Designing a minibinder for a MarR family regulator

The site on this MarR family transcriptional regulator from Nocardioides posed a problem of mixed chemistry. Bulky tryptophans lay among small alanines and glycines, with charged side chains and exposed backbone nearby, so a binder had to cover nonpolar surface while accommodating polar groups. All structures and binding outcomes here were computed, and none was measured.

Target sequence: MARQGWNEIGRLFVQELLAQTSTGEATALTVADSIDMDEAESANLMAWLAGERLVCEVENPDASYCDPYTTGPIVATARGRAFAESGMVPDGPAMGWPNAWDQLSKSW

Starting binder, 70 residues in three helices: RRKKNYTDEDFLDVMGFHAYYLIMEARYHGGVSEELIEKHVDHGMKLFNQPESKKEKILSMVREFIKLFA

In silico complex, binder last:
Amino acid sequence: MARQGWNEIGRLFVQELLAQTSTGEATALTVADSIDMDEAESANLMAWLAGERLVCEVENPDASYCDPYTTGPIVATARGRAFAESGMVPDGPAMGWPNAWDQLSKSW
Amino acid sequence: RRKKNYTDEDFLDVMGFHAYYLIMEARYHGGVSEELIEKHVDHGMKLFNQPESKKEKILSMVREFIKLFA
């Protein structure tokens, strides 16, 4: 699992999202292409960004829901902007979940 | 069309991140629908060409993970 450096990769994504949305519309695809991120990496990252409410769909700007598979326009939320500036998520992700998933997946 | 050499580990990695997303949805909304769980499982299985026969196993894993952490 590529969990190490995840905050840095996410910060790069949101910084590019902010840059693209300053001049037009952006999608997960256009941002991922700009920072040379492949489809699997982008899908993983969008799940995290959407779950942390760092990005949202332009169609749902209050961030009540963000589909990590969205192909439509996205923007950074206020939390996402703060994350891009500081590199820290205020509440932080639960750090135990990747190990727990690894244990469950051993039966695969 | 050329396929990437995705492994079971790659599929499980993607499913782990989406299970995490579903936990965050459950915490934010006070629950998560089975429809949303199946949507993310179906999408991941399609992306990594997983056989339909494995769907119930991955669903069981994702549901258990959500139960533990949501």

Each trial changed the best binder so far, called the working design.

1. Lysine went in place of Asp8 and tryptophan in place of Met61. With these changes, the working design was predicted to be matched as a binder. Trp61 added packing and a backbone hydrogen bond at the target's Leu104, but Lys8 only grazed the target's Trp108, and binder Ile58 lost the target's Trp101. Gains and losses may have cancelled, and neither change was kept.

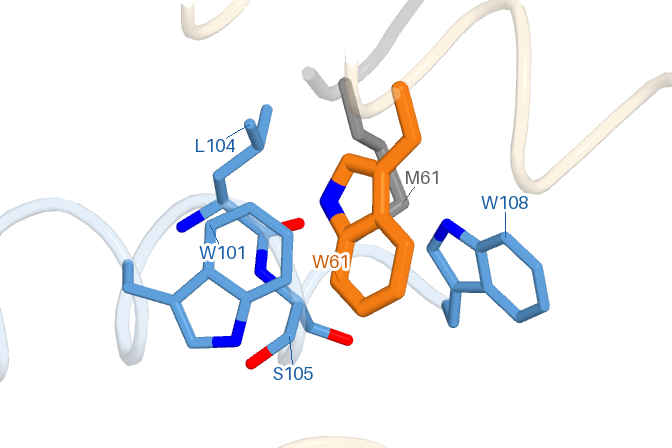
Tryptophan in place of Met61 beside target Trp101, Leu104, Ser105 and Trp108, with the old side chain gray, the new one orange and target residues blue. In every panel, a dashed line is a polar contact in that particular model; the description keeps to bonds found in a majority of the models.

2. The first helix took glutamine in place of Val14 and histidine in place of Phe17. Predicted affinity stood level with that of the working design, which was retained. Gln14 met the target's Asn44 as valine had. His17 hydrogen-bonded to the target's Trp6 and reached its Arg3 and Trp97, without evident benefit.

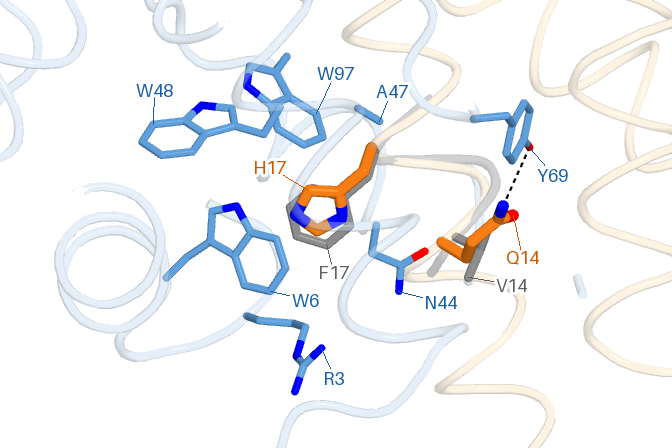
Gln14 and His17 near target Arg3, Trp6, Asn44 and Trp97.

3. With aspartate in place of Tyr21, the binder was predicted to hold the target more loosely, and the change was dropped. Tyrosine had covered the target's Ala47, Ala50 and Pro68 and hydrogen-bonded to its Cys66 backbone. The variant could not be placed reliably, but a short, charged side chain probably suited this nonpolar patch poorly.

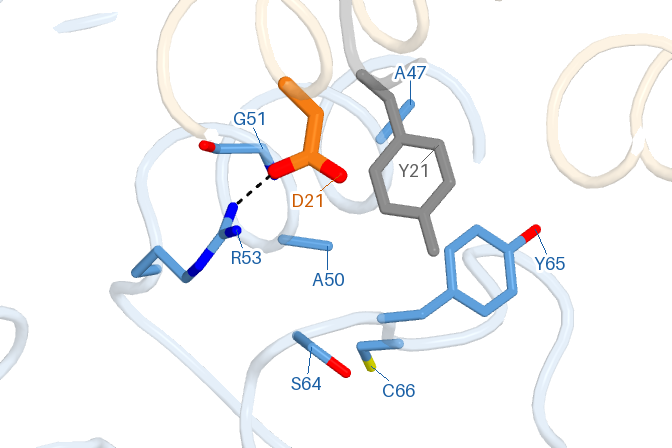
Aspartate in place of Tyr21 near target Ala47, Ala50 and Cys66.

4. Arginine in place of Phe69 gave a predicted match for the working design, which stayed. The ring had rested on the target's Ala100, which arginine hardly reached, suggesting that this contact at the binder's tip contributed little.

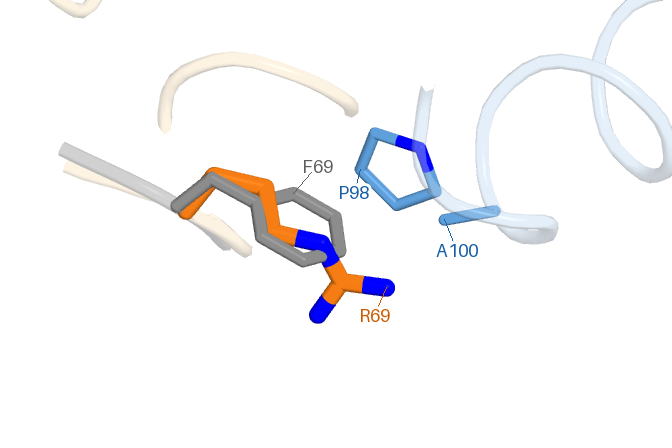
Arginine in place of Phe69 beside target Pro98 and Ala100.

5. Threonine went in place of Phe17, and predicted affinity rose above that of the working design. Thr17 preserved packing against the target's Trp6 and Asn44, added its Ala47, Trp48 and Trp97, and hydrogen-bonded to Asn44. A compact side chain bearing both a methyl and a hydroxyl apparently fitted this partly polar recess better than a ring. The change was carried forward.

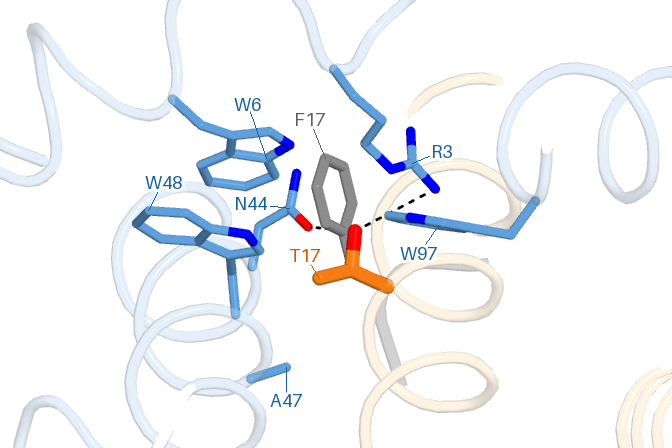
Threonine in place of Phe17 among target Trp6, Asn44, Ala47, Trp48 and Trp97.

6. Phenylalanine returned in place of Thr17, with leucine in place of Ile58. This binder was expected to bind more loosely and was set aside. Phe17 gave up the hydrogen bond to the target's Asn44 and the packing on its Ala47 and Trp48, while Leu58 held the target's Trp108 but lost Trp101. Given trial 5, removing threonine was the likelier cause.

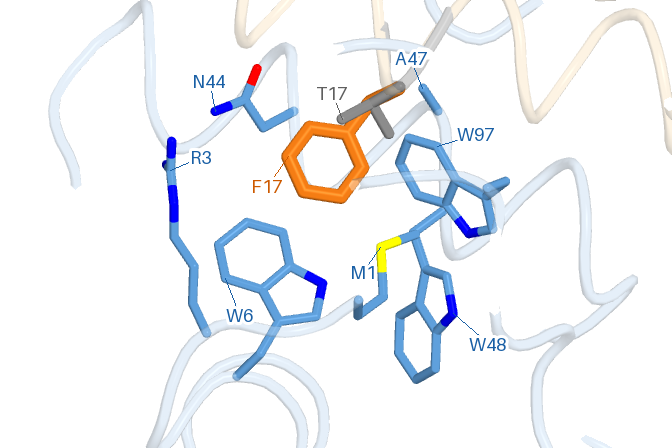
Phenylalanine in place of Thr17 near target Met1, Trp6, Asn44 and Trp97.

7. Histidine went in place of Leu12 and leucine in place of His29. The working design remained the better predicted binder. His12 kept leucine's contacts, but Leu29 could not reproduce the hydrogen bond to the target's Ser64 backbone. Binder Asp8 and Lys54 also left the target's Trp108, and Ile58 left its Trp101. Either change could have been responsible.

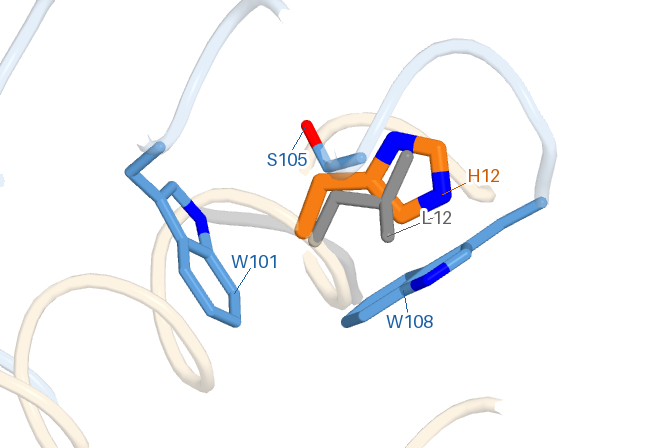
Histidine in place of Leu12 beside target Trp101, Ser105 and Trp108.

8. With threonine in place of Tyr20 and arginine in place of Tyr21, predicted affinity fell far below that of the working design, and both were discarded. Tyr20 had hydrogen-bonded to the target's Glu52 and packed against its Trp48, Pro93, Met95 and Trp97. No dependable pose emerged, though removing neighboring rings plausibly stripped the middle of the interface.

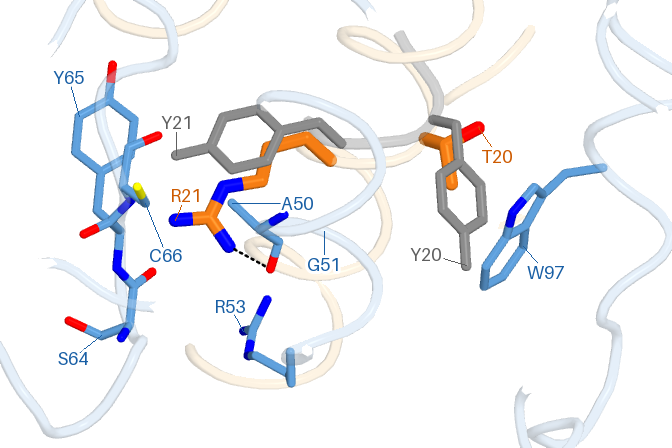
Thr20 and Arg21 near target Ala50, Gly51, Cys66 and Trp97.

9. Alanine went in place of Gly44 and glutamine in place of Phe65. The binder was predicted to bind much like the working design, which was kept. Position 44 remained marginal to the target's Tyr69. Gln65 lost the target's Ala100 but held its Trp101 and Leu104 and hydrogen-bonded to its Trp97, so a ring seemed dispensable here.

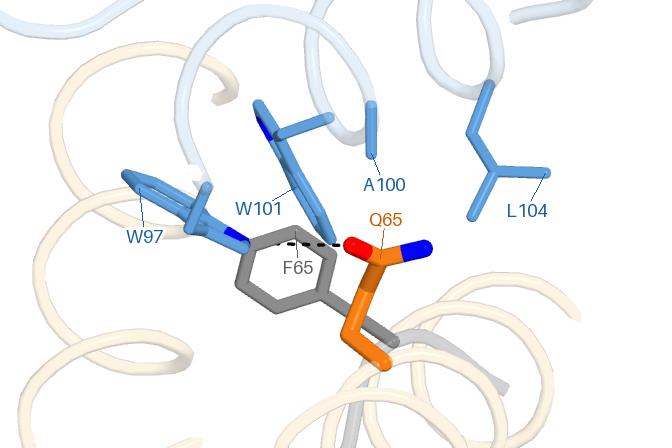
Glutamine in place of Phe65 among target Trp97, Ala100, Trp101 and Leu104.

10. With glutamate in place of Ser53, the working design was matched in the prediction and stayed unchanged. Neither side chain touched the target steadily, which probably explained the indifference, although binder Tyr6 and Tyr20 lost some contact elsewhere.

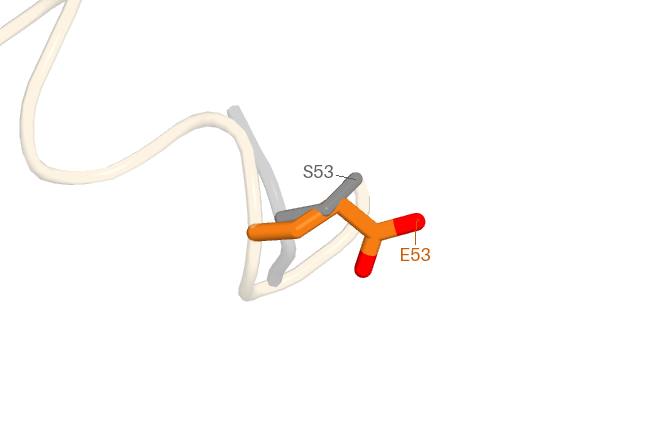
Glutamate in place of Ser53, with no target residue close enough to draw.

11. Lysine went in place of His18 and asparagine in place of Lys39. Computed affinity stood far below that of the working design, and neither was adopted. His18 had hydrogen-bonded to the target's Ala43 backbone and packed against its Ala47, Pro68 and Tyr69, while Lys39 had formed a salt bridge with its Asp67. The new pose was too uncertain to show which loss mattered.

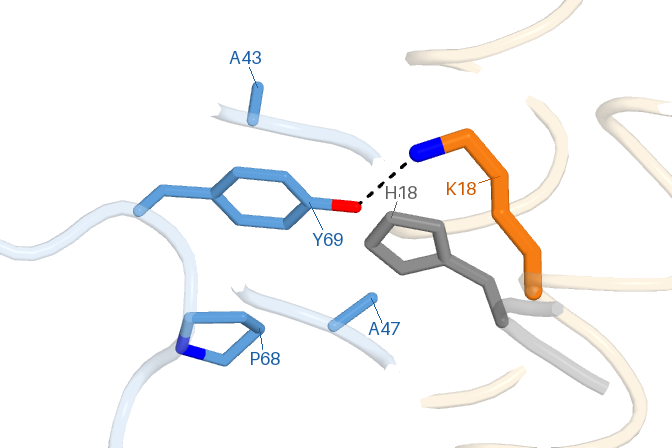
Lysine in place of His18 near target Ala43, Ala47, Pro68 and Tyr69.

12. Given tyrosine in place of Lys39 and leucine in place of Ile58, the binder was predicted to bind more tightly and became the working design. Tyr39 exchanged the salt bridge to the target's Asp67 for a hydrogen bond and packing. Leu58 again kept only the target's Trp108. Tyrosine may have helped by covering surface while still offering aspartate a donor, but neither change was tested alone.

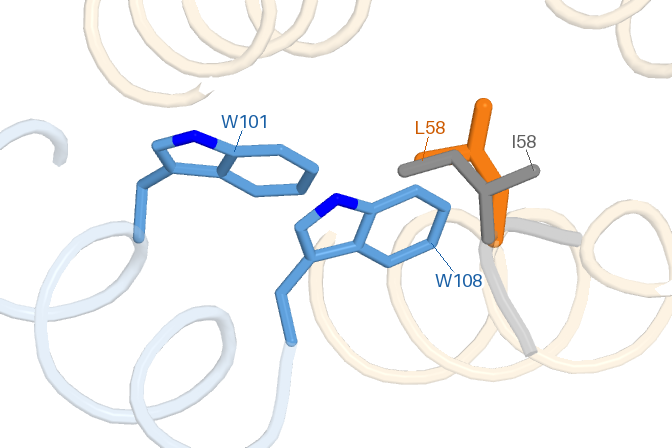
Leucine in place of Ile58 beside target Trp101 and Trp108.

13. Phenylalanine in place of Tyr21 and lysine in place of His43 produced a predicted equal of the working design, and were not kept. Phe21 lost the hydrogen bond to the target's Cys66 backbone but preserved the packing and added its Tyr65. Lys43 still met the target's Tyr69. Alongside trials 3 and 8, this suggested that the ring at position 21 mattered more than the hydroxyl.

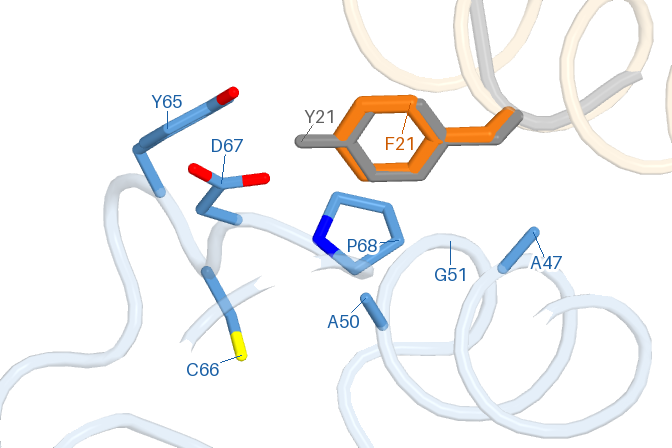
Phenylalanine in place of Tyr21 near target Ala47, Ala50, Tyr65 and Pro68.

14. Isoleucine went in place of both Gln50 and Phe65. Predicted affinity stood above that of the working design, and both were carried forward. From a binder loop, Ile50 packed against the target's Trp108, which glutamine had only brushed. Ile65 retained the ring's partners, the target's Trp97, Ala100, Trp101 and Leu104. Extra nonpolar cover on Trp108 was a plausible reason, though the changes were not separated.

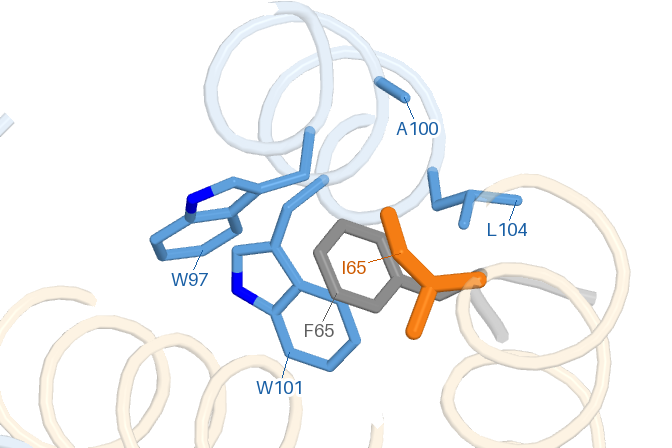
Isoleucine in place of Phe65 among target Trp97, Ala100, Trp101 and Leu104.

15. With asparagine in place of both Arg1 and Thr17, the binder was predicted to bind far more loosely, so the working design stood. Asn1 lost the salt bridge to the target's Asp33. Asn17 still hydrogen-bonded to the target's Asn44 but left its Ala47 and Trp48. Threonine's nonpolar contact may therefore have mattered, although the lost salt bridge could also explain the drop.

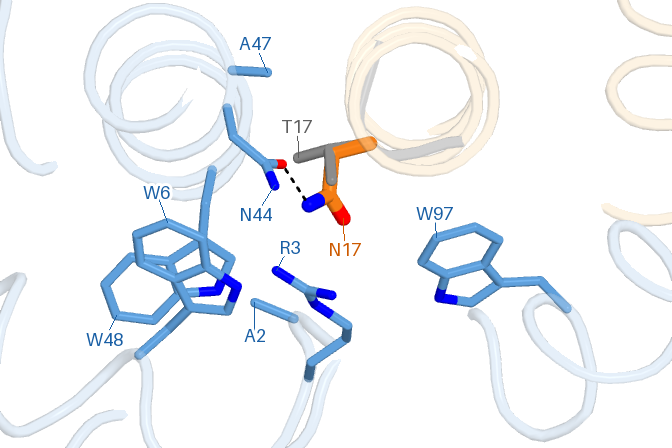
Asparagine in place of Thr17 near target Asn44, Ala47 and Trp48.

16. Isoleucine went in place of Glu25 and methionine in place of Tyr39. The working design was the better binder by prediction and was retained. Ile25 traded a salt bridge with the target's Arg53 for packing on its Tyr65, and Met39 lost the target's Asp67 and Tyr69. Nonpolar side chains probably left these charged target groups poorly partnered.

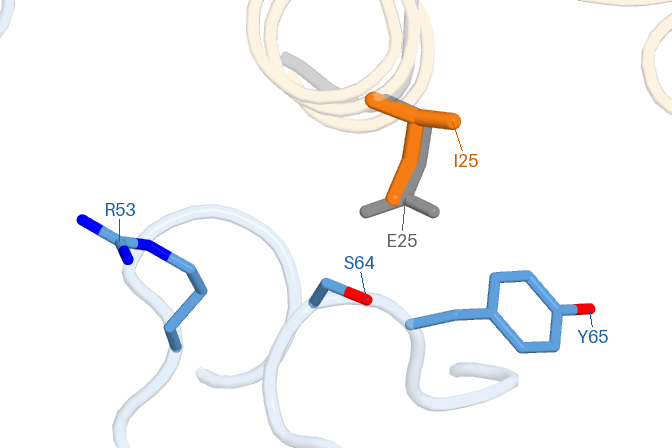
Isoleucine in place of Glu25 near target Arg53, Ser64 and Tyr65.

17. After glutamate went in place of Tyr28, modelled affinity stood below that of the working design, and the change was dropped. Tyrosine had lain against the target's Arg53 and Ser64. Glutamate formed a salt bridge with Arg53, but that packing vanished and binder Asp13, Tyr21 and Leu36 also lost contacts. An exposed charge pair, competing with water, apparently could not replace the ring.

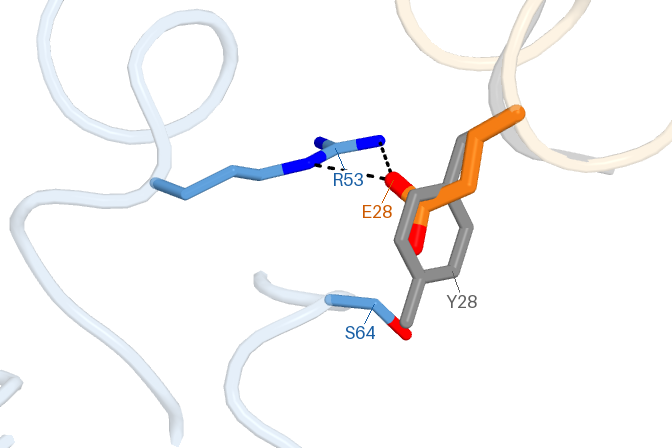
Glutamate in place of Tyr28 beside target Arg53 and Ser64.

18. With aspartate in place of Tyr6, the binder was expected to bind far more loosely, and tyrosine stayed. Asp6 lost the packing on the target's Ala40, and binder Asp13 lost its salt bridge to the target's Arg3. These losses hardly explained so large a drop, though repulsion from the target's nearby acidic residues may have contributed.

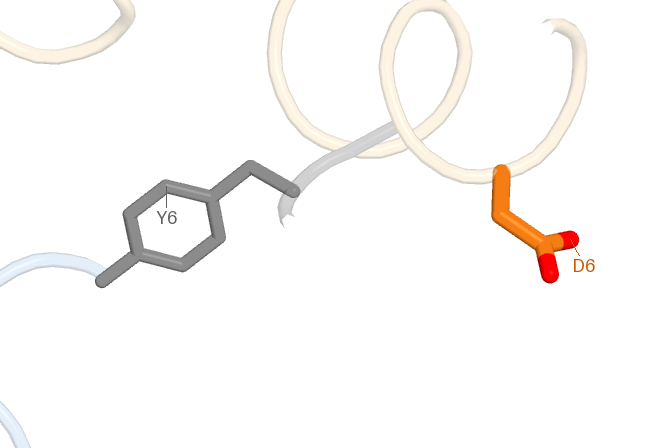
Aspartate in place of Tyr6, with the old binder laid onto the new pose and no target residue close enough to draw.

19. Phenylalanine went in place of Leu12 and valine in place of Leu47. The working design remained by far the better predicted binder. Phe12 kept leucine's contacts and added packing on the target's Trp101, but binder Asp8 left the target's Trp108 and the shorter Val47 no longer reached its Glu39. The contacts did not readily account for the size of the loss.

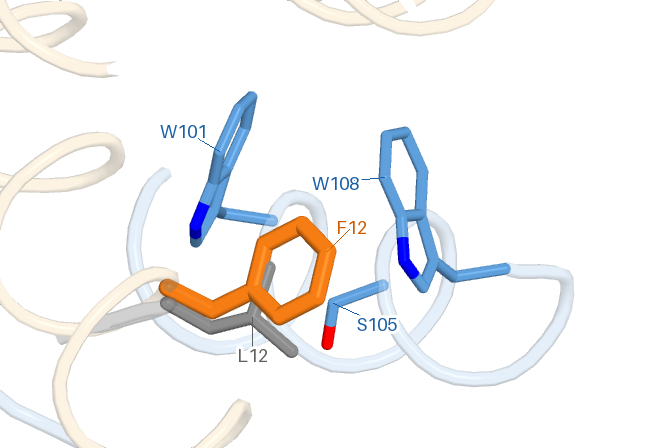
Phenylalanine in place of Leu12 beside target Trp101, Ser105 and Trp108.

The best design came from trial 14 and carried Thr17, Tyr39, Ile50, Leu58 and Ile65. It was predicted to bind far better than the starting binder, with a confidently modelled interface.

Final sequence: RRKKNYTDEDFLDVMGTHAYYLIMEARYHGGVSEELIEYHVDHGMKLFNIPESKKEKLLSMVREIIKLFA

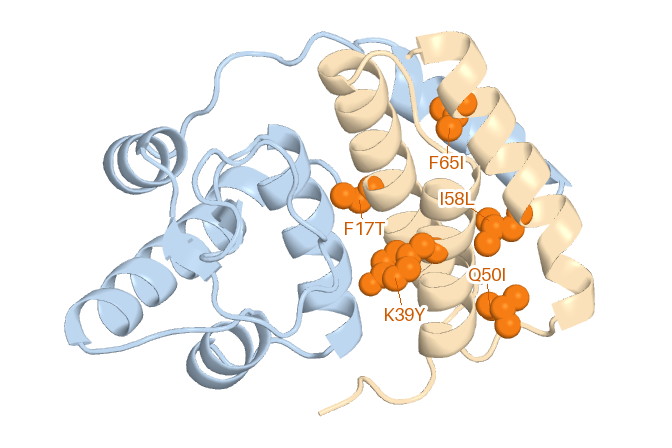
The whole final complex, with the target pale blue, the binder pale orange and side chains that differ from the start as orange spheres.

For this target, the predictions favored a first helix with compact threonine at position 17, meeting the target's Asn44, Ala47 and Trp48, and rings at 21 and 28. Tyr6 in the preceding loop was also worth keeping. Evidence from paired changes supported His18, Tyr20 and aliphatic side chains at 12, 50, 58 and 65 around the target's Trp101 and Trp108. It likewise supported polar partners for the target's charges: binder Arg1 for Asp33, Glu25 for Arg53 and Tyr39 for Asp67. Binder positions 53 and 69 tolerated charge. The predictions argued against aspartate or glutamate in place of the tyrosines at 6, 21 and 28, against phenylalanine at 17, and against accepting a new hydrogen bond or salt bridge at the cost of established packing.